User: Which surface of the target, a tetratricopeptide repeat protein from Hyphomicrobiales, does this 86-residue minibinder cover?

Target: MTSPLHRLCRTTLAAGFALGIATAAFAAGDSNDDTNPPPKTETTRTCTGGKVWDKAKKECVTPKKNSFNDDDLYKFAREFAYAGQYENAIAVLNLASNQNDPRFLNYLGYANRKAGRMELGMSYYRKALQADENYILARSYMGMALVEQGDIQGARVQLVEIRDRGGEGTWAYRSLLQSLNGYRTY

Starting binder: MTREERERLTLEERLERFEEILREKKIEFTPEDYEVIAAAVGRPPTLSDIVDYLTDKYLDKFTAEEVIDIELLYKAAREEERRRAA

The predicted pose of the binder on its target:
């Protein structure tokens, strides 16, 4: 059957002027804690120069390899990232003992993207999804990055992938949908 | 269909797949749809304009595999449109 779409494909010579362009926004994080941005602690309120608050010592310390477990490094990096301190977040993430932890790969993606290194950020998001294909937050952030690049169809793939993994009721899904609708990109 | 098989399809085969998806979902592309798109883009719609419009309008009806097939059609259509414009 010859459909209008089929005829259009075969006979049309057209300049390809298409698509709405996505808007920019700041991310709201999804983590083990809750769907809201993490509250600021002494790490971002008091410490400077990339130092983190060591609760046991009650002082700001330079994070070093083996000084903190990966869960603590994750929390520091997340706080830095949402405070806009992207280079500090990256420095902490690179101290992780498990460099293939999808949580760390996701925030390396986020921090690099927000710092203006889109291709590097996308590479980290893809690695995060290779490590855990069910990582709904990483799909959401990658989808938002795709919107920012004008790849609306790629972002829609991520939205539907989140939905099909049972994430339709999550912050990650709603945030990507808002980005696709031009309200906000995180 | 495997991802490698999807990537080898011609533009015409991708369009045929899209038309199958639309039939299965009972989605019709109408003259009114055409006029909405034309008004939005300010010119006669291209295939990629139509794919973008239908994907957005009916996104809740498509599976992830179907949206992947549609994404590949869109990108192939855009590339062909760019070549013909050059």
């Amino acid at each position: 059957m010859t459909s209008p779409l089929h005829r259009l494909c075969r006979t049309t010579l057209a300049a390809g002027f298409a698509l709405g362009i996505a808007t920019a926004a700041f991310a709201a994080g999804d983590s083990n804690d809750d769907t809201n941005p993490p509250p600021k602690t002494e790490t971002t309120r008091t410490c400077t120069g990339g130092k983190v608050w060591d609760k046991a010592k009650k002082e700001c310390v330079t994070p070093k390899k083996n000084s903190f477990n990966d869960d603590d490094l994750y929390k520091f990096a997340r706080e830095f990232a949402y405070a806009g301190q992207y280079e500090n977040a990256i420095a902490v993430l690179n101290l992780a003992s498990n460099q293939n932890d999808p949580r760390f790969l996701n925030y390396l993606g986020y921090a690099n993207r927000k710092a203006g290194r889109m291709e590097l950020g996308m590479s980290y998001y893809r690695k995060a999804l290779q490590a855990d294909e069910n990582y709904i937050l990483a799909r959401s952030y990658m989808g938002m990055a795709l919107v920012e690049q004008g790849d609306i169809q790629g972002a829609r793939v991520q939205l539907v992938e989140i939905r099909d993994r049972g994430g339709e009721g999550t912050w990650a899904y709603r945030s990507l949908l808002q980005s696709l609708n031009g309200y906000r990109t995180y | 269909m495997t991802r490698e098989e999807r990537e080898r399809l011609t533009l015409e085969e991708r369009l045929e797949r899209f038309e199958e998806i639309l039939r299965e979902k009972k989605i019709e592309f109408t003259p009114e749809d055409y006029e909405v798109i034309a008004a939005a883009v300010g010119r006669p719609p291209t295939l990629s304009d139509i794919v973008d419009y239908l994907t957005d309008k009916y996104l809740d009806k498509f599976t992830a595999e179907e949206v992947i097939d549609i994404e590949l059609l869109y990108k192939a259509a855009r590339e062909e449109e760019r070549r013909r414009a050059a």

Reply: Mainly a helical face running from target Gln153 to Asp164, with Asp151 in the adjoining loop. Hydrophobic Val157 and Val160 lie there among charged residues, including Arg156 and Arg163. Binder helices 4 and 5 cover this face, while helix 2 meets the target's N-terminal region around Leu5. All structures and binding verdicts here come from computation, not from experiment.

User: What does the first step, Thr55Leu in binder helix 4, do?

Reply: It is predicted to weaken binding. Thr55 hydrogen-bonds to target Gln153 and rests against it and Arg156, whereas the leucine variant cannot be placed reliably. The larger side chain may fit poorly between these polar residues. The start remains the working design.

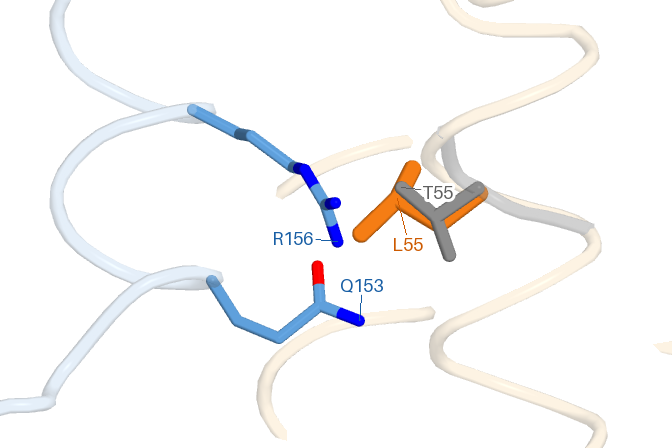
Thr55Leu overlaid on the earlier pose, with the old side chain gray, the new orange, and target Gln153 and Arg156 blue. In every panel, a dashed line is a polar contact in that particular model; the text counts only contacts that most of the models share.

User: And Asp52Trp, in the same helix?

Reply: A predicted loss, so aspartate stays. Asp52 holds target Arg156 through a salt bridge and a backbone hydrogen bond. Tryptophan removes the complementary charge and adds bulk, either of which could explain why no dependable binding arrangement emerges.

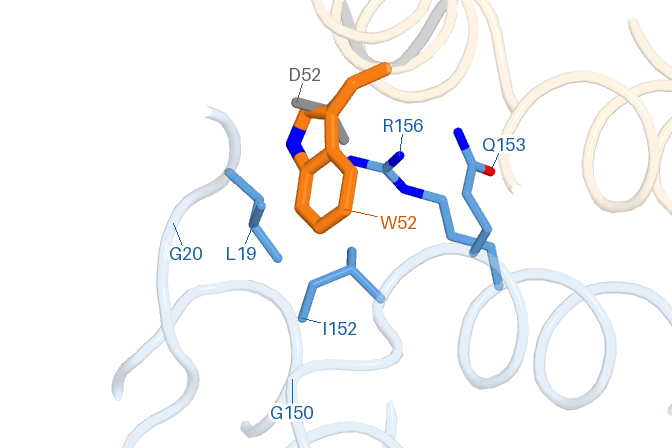
Asp52Trp overlaid on the earlier pose, near target Ile152, Gln153 and Arg156.

User: What about Asp49Asn?

Reply: The score is essentially level, and the substitution is not kept. Neither residue makes lasting target contact from this helix 4 position, so its charge seems to matter little.

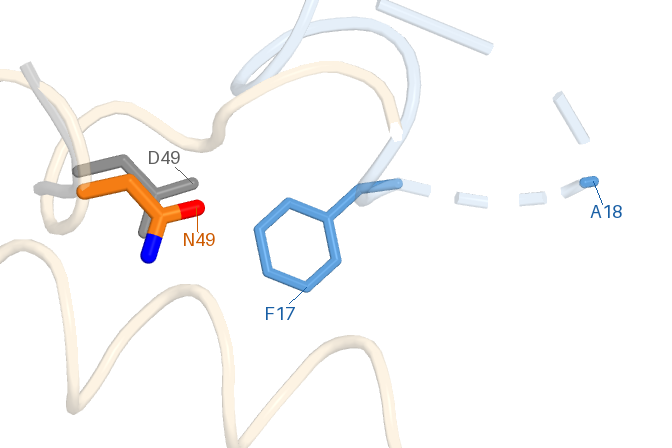
Asp49Asn with target Phe17 and Ala18.

User: And Asp49Met?

Reply: Again no appreciable change, so Asp49 stays. The hydrophobic methionine finds no stable partner either, though the binder shifts and its Val67 loses touch with target Val160.

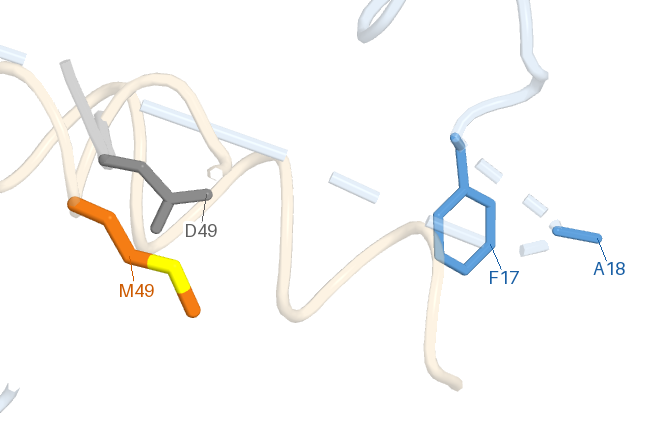
Asp49Met with target Phe17 and Ala18.

User: How does Phe18Trp in helix 2 fare?

Reply: It roughly ties with the working design and is set aside. Phe18 lies against target Leu5, while the larger tryptophan has no persistent contact. The binder moves and its Thr55 lets go of target Gln153, suggesting that these particular contacts can be spared.

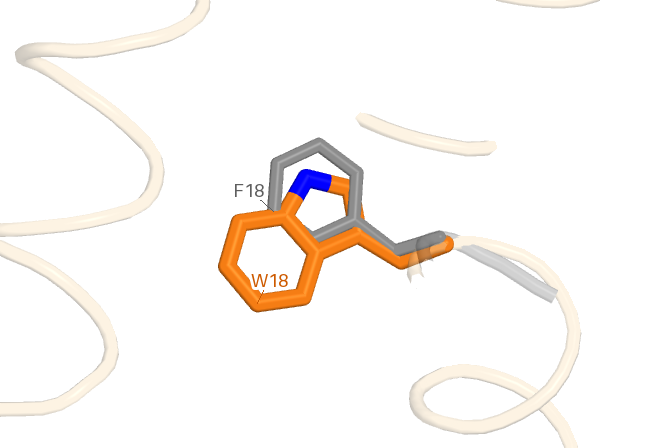
Phe18Trp, with the old binder overlaid on the new pose and no target residue close enough to draw.

User: What does Arg14Lys do?

Reply: It is superior by the score and enters the working design. This helix 2 position stays positively charged, and neither side chain steadily engages the target. The pose changes, but the contacts do not explain the gain.

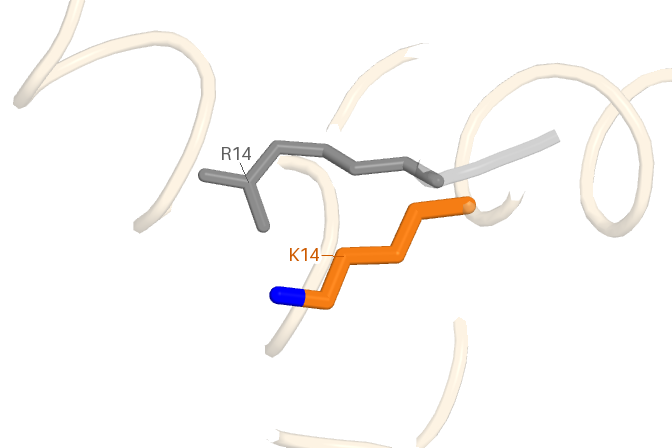
Arg14Lys, with no target residue in drawing range.

User: With Lys14 in place, what about Asp56Ile?

Reply: A large predicted loss, so Asp56 is retained. From helix 4 it forms salt bridges with target Arg156 and Arg184 in the working design. With isoleucine, the complex has no trustworthy pose, probably because a hydrocarbon cannot balance those positive charges.

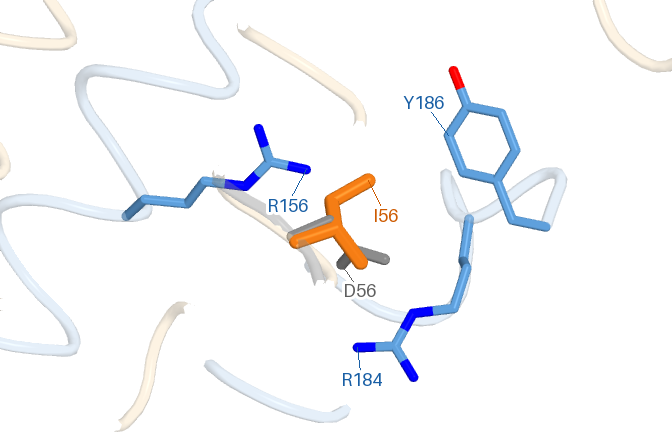
Asp56Ile overlaid on the earlier pose, with target Arg156, Arg184 and Tyr186.

User: And the charge reversal Arg23Glu, in helix 2?

Reply: That variant is predicted to bind more weakly and is dropped. Arg23 only grazes target Leu13 and Ala14, and glutamate holds no contact. As the binder shifts, its Ala40 and Tyr53 come away from target Tyr186, so the cost may be indirect.

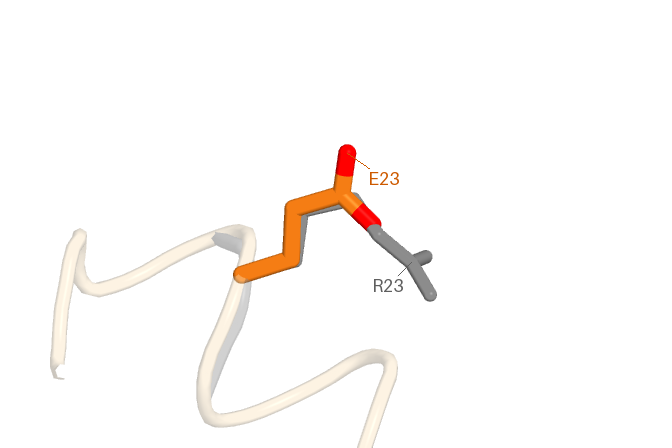
Arg23Glu, with the old binder overlaid on the new pose and no target residue near enough to show.

User: What happens with Ile70His in helix 5?

Reply: Predicted binding is about unchanged, and Ile70 stays. Isoleucine brushes target Gln153, while histidine has no steady partner. In the shifted pose, binder Thr55 releases target Gln153 and binder Leu59 leaves target Arg156. Meanwhile binder Asp52 hydrogen-bonds to Gln153 and binder Ile50 meets target Leu8, which may compensate.

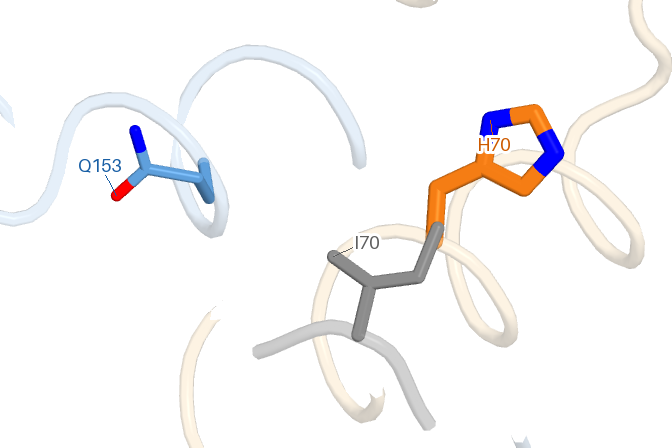
Ile70His beside target Gln153.

User: And its neighbor, Glu71Ile?

Reply: It is far inferior by the score, so glutamate remains. Glu71 sits against target Gln153 and Val157, close to the like-charged Asp151. Removing that repulsion might seem helpful, yet the variant finds no reliable placement. Perhaps the site suits a flexible chain with a polar tip better than a branched hydrocarbon.

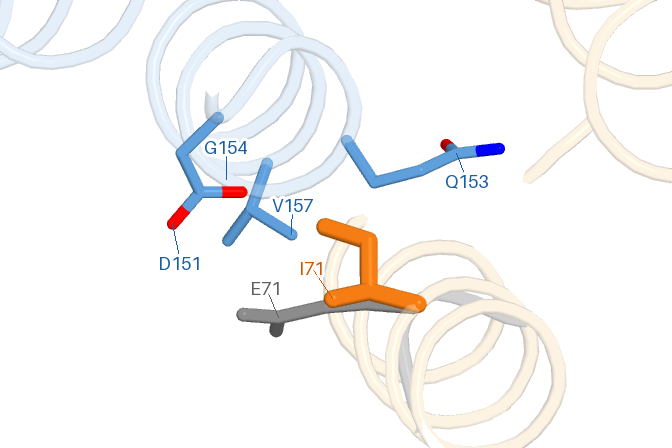
Glu71Ile overlaid on the earlier pose, with target Asp151, Gln153, Gly154 and Val157.

User: How about Ala77Leu, further along helix 5?

Reply: A predicted gain, carried forward alongside Lys14. Neither residue has a lasting target contact, so the effect is presumably indirect. The binder resettles, bringing its Phe18 against target Leu8 and its Glu19 into a salt bridge with target Arg7. Binder Ala40 and Tyr53 leave target Tyr186, and binder Thr55 loses its hydrogen bond to target Gln153.

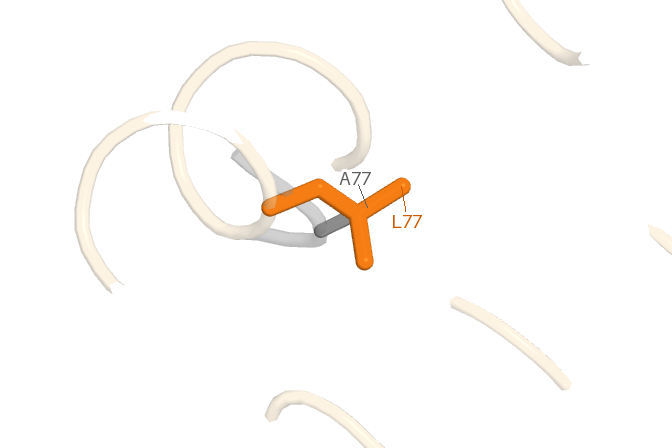
Ala77Leu, with no target residue close enough to draw.

User: What does Asp60Phe in helix 4 do?

Reply: It is predicted to weaken binding greatly and is not adopted. Both residues merely skim target Arg163, and the altered pose adds contact between binder Thr55 and target Arg156. These contacts do not account for the loss, though an acid near Arg163 may be electrostatically useful.

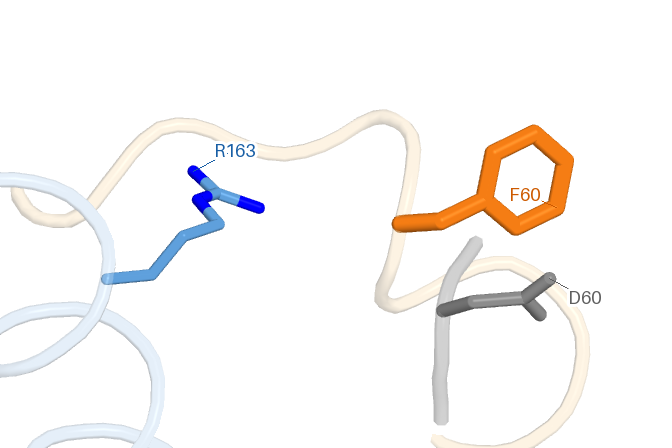
Asp60Phe beside target Arg163.

User: And Lys75Tyr in helix 5?

Reply: Inferior by the score, so lysine stays. Its salt bridge to target Asp151 gives way to a hydrogen bond and packing from tyrosine. Binder Ile37, Ala40 and Asp52 also gain contact with target Tyr186, but the charge pair appears to be worth more.

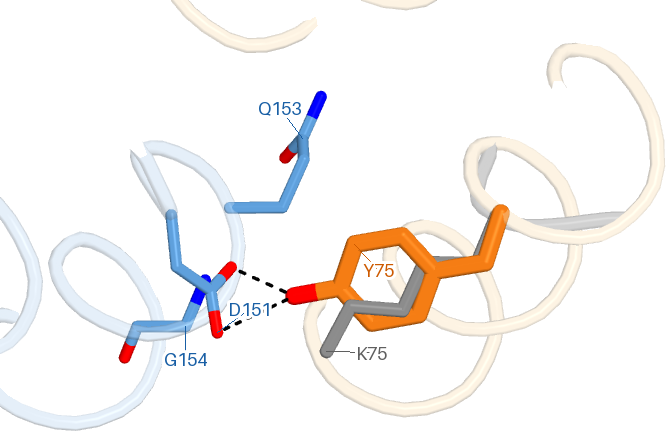
Lys75Tyr, with the old binder overlaid on the new pose, near target Asp151, Gln153 and Gly154.

User: What about Val67Ala, in the same helix?

Reply: This variant is predicted to bind more tightly and becomes the working design. Valine contacts target Arg156, Val157 and Val160, and alanine keeps the valines. The binder shifts, its Thr55 settling against target Gln153 and its Asp60 gaining a backbone hydrogen bond with target Arg163. A smaller side chain may let the helices seat better.

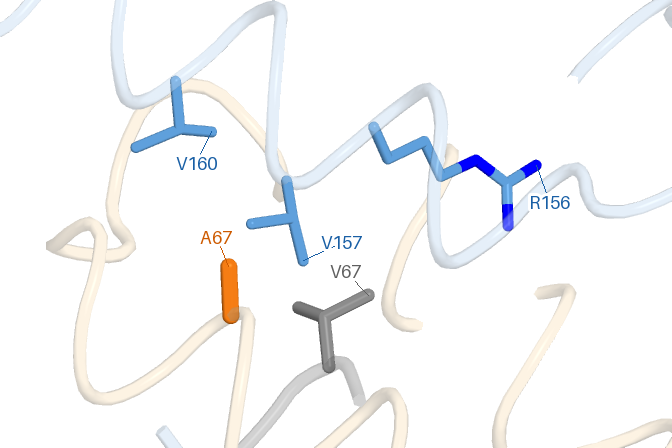
Val67Ala with target Arg156, Val157 and Val160.

User: How does Thr55His do on that background?

Reply: It brings a large predicted loss, and threonine is kept. Thr55 nestles against target Gln153, while the histidine variant has no credible docked position. With both polar histidine and nonpolar leucine disfavored, size or shape is the likelier constraint.

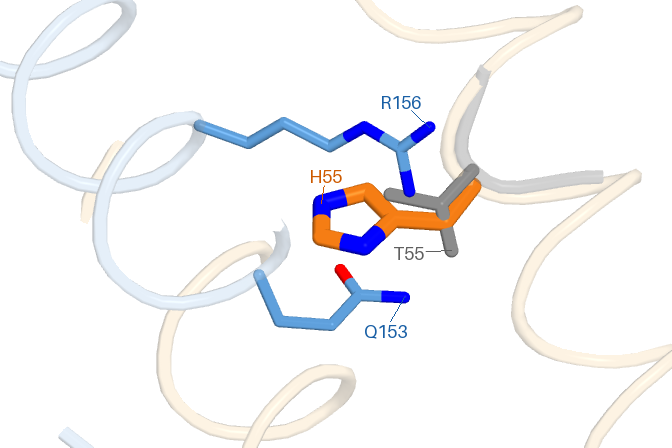
Thr55His overlaid on the earlier pose, with target Gln153 and Arg156.

User: And Ala64Ile, early in helix 5?

Reply: It is predicted to weaken binding, so alanine stays. Ala64 touches target Glu161 and makes a backbone hydrogen bond with Asp164. Isoleucine touches target Val160, Glu161 and Asp164, but the pose moves and that bond disappears. Its bulk may prevent a close backbone approach.

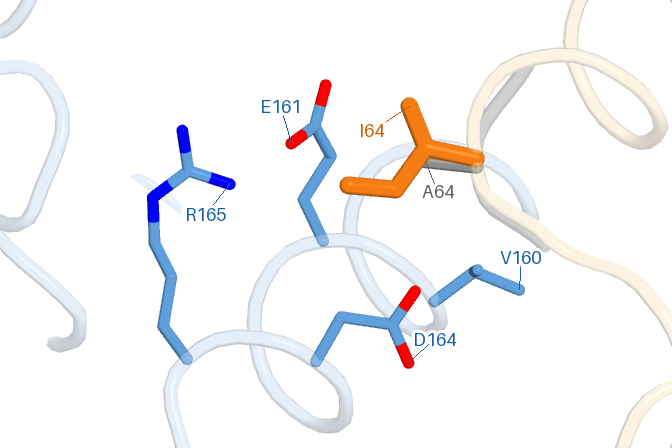
Ala64Ile, with the old binder overlaid on the new pose, near target Val160, Glu161 and Asp164.

User: What about Phe62His, in the loop between helices 4 and 5?

Reply: Far inferior by the score, and not kept. The backbone hydrogen bond with target Arg163 survives, but the binder shifts and its Thr55 parts from target Gln153. Phenylalanine may help shape the loop, though the contacts alone hardly explain so large a drop.

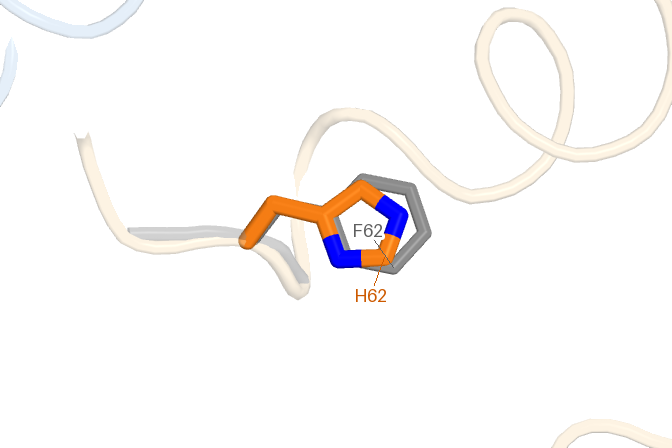
Phe62His, with no target residue in drawing range.

User: And Thr10Ile?

Reply: This variant is predicted to bind much more weakly, so Thr10 stays. The threonine lies in a binder loop without sustained target contact, yet with isoleucine the binding arrangement becomes uncertain. The contacts offer no explanation.

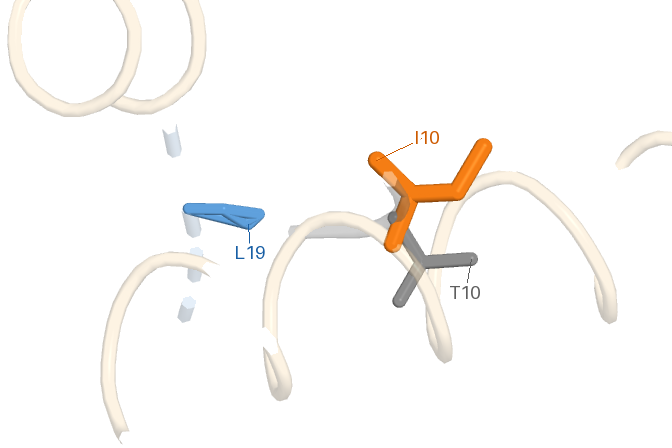
Thr10Ile overlaid on the earlier pose, near target Leu19.

User: Which design comes out best overall?

Reply: The one carrying Arg14Lys, Val67Ala and Ala77Leu. It is far superior to the start by the score, and its interface is confidently predicted.

Final binder: MTREERERLTLEEKLERFEEILREKKIEFTPEDYEVIAAAVGRPPTLSDIVDYLTDKYLDKFTAEEAIDIELLYKALREEERRRAA

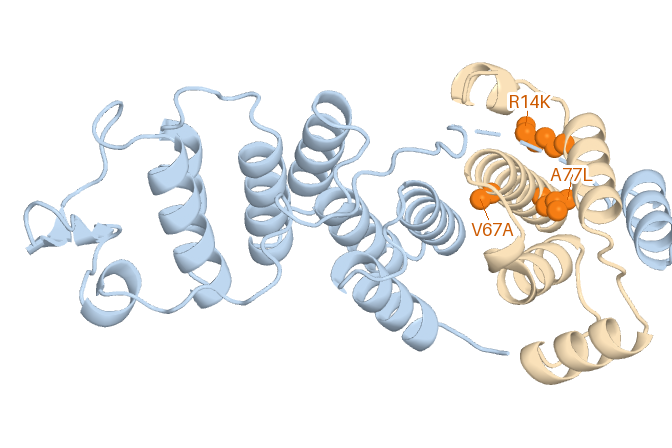
The final complex, with the target pale blue, the binder pale orange and the substituted side chains as orange spheres.

User: So what does this target want from a binder?

Reply: The predictions favor complementary charges around a snug hydrophobic center. Binder Asp52 and Asp56 pair with target Arg156, Asp56 also reaches target Arg184, and binder Lys75 pairs with target Asp151. Binder Leu59, Ala67 and Ile68 cover the target's Val157 and Val160 patch, while binder Thr55, Glu71 and Tyr74 surround target Gln153. Binder Ile37, Ala40 and Tyr53 meet target Tyr186 in the final model, and backbone hydrogen bonds tie binder positions 60, 62 and 64 to the target's Arg163 and Asp164.

On the binder, the predictions favor small side chains at 55, 64 and 67, keeping Thr10, Arg23, Asp60, Phe62 and Glu71, and, for less clear reasons, lysine at 14 and leucine at 77. They disfavor trading salt bridges for hydrophobic or aromatic side chains, and adding bulk where the helices already sit close.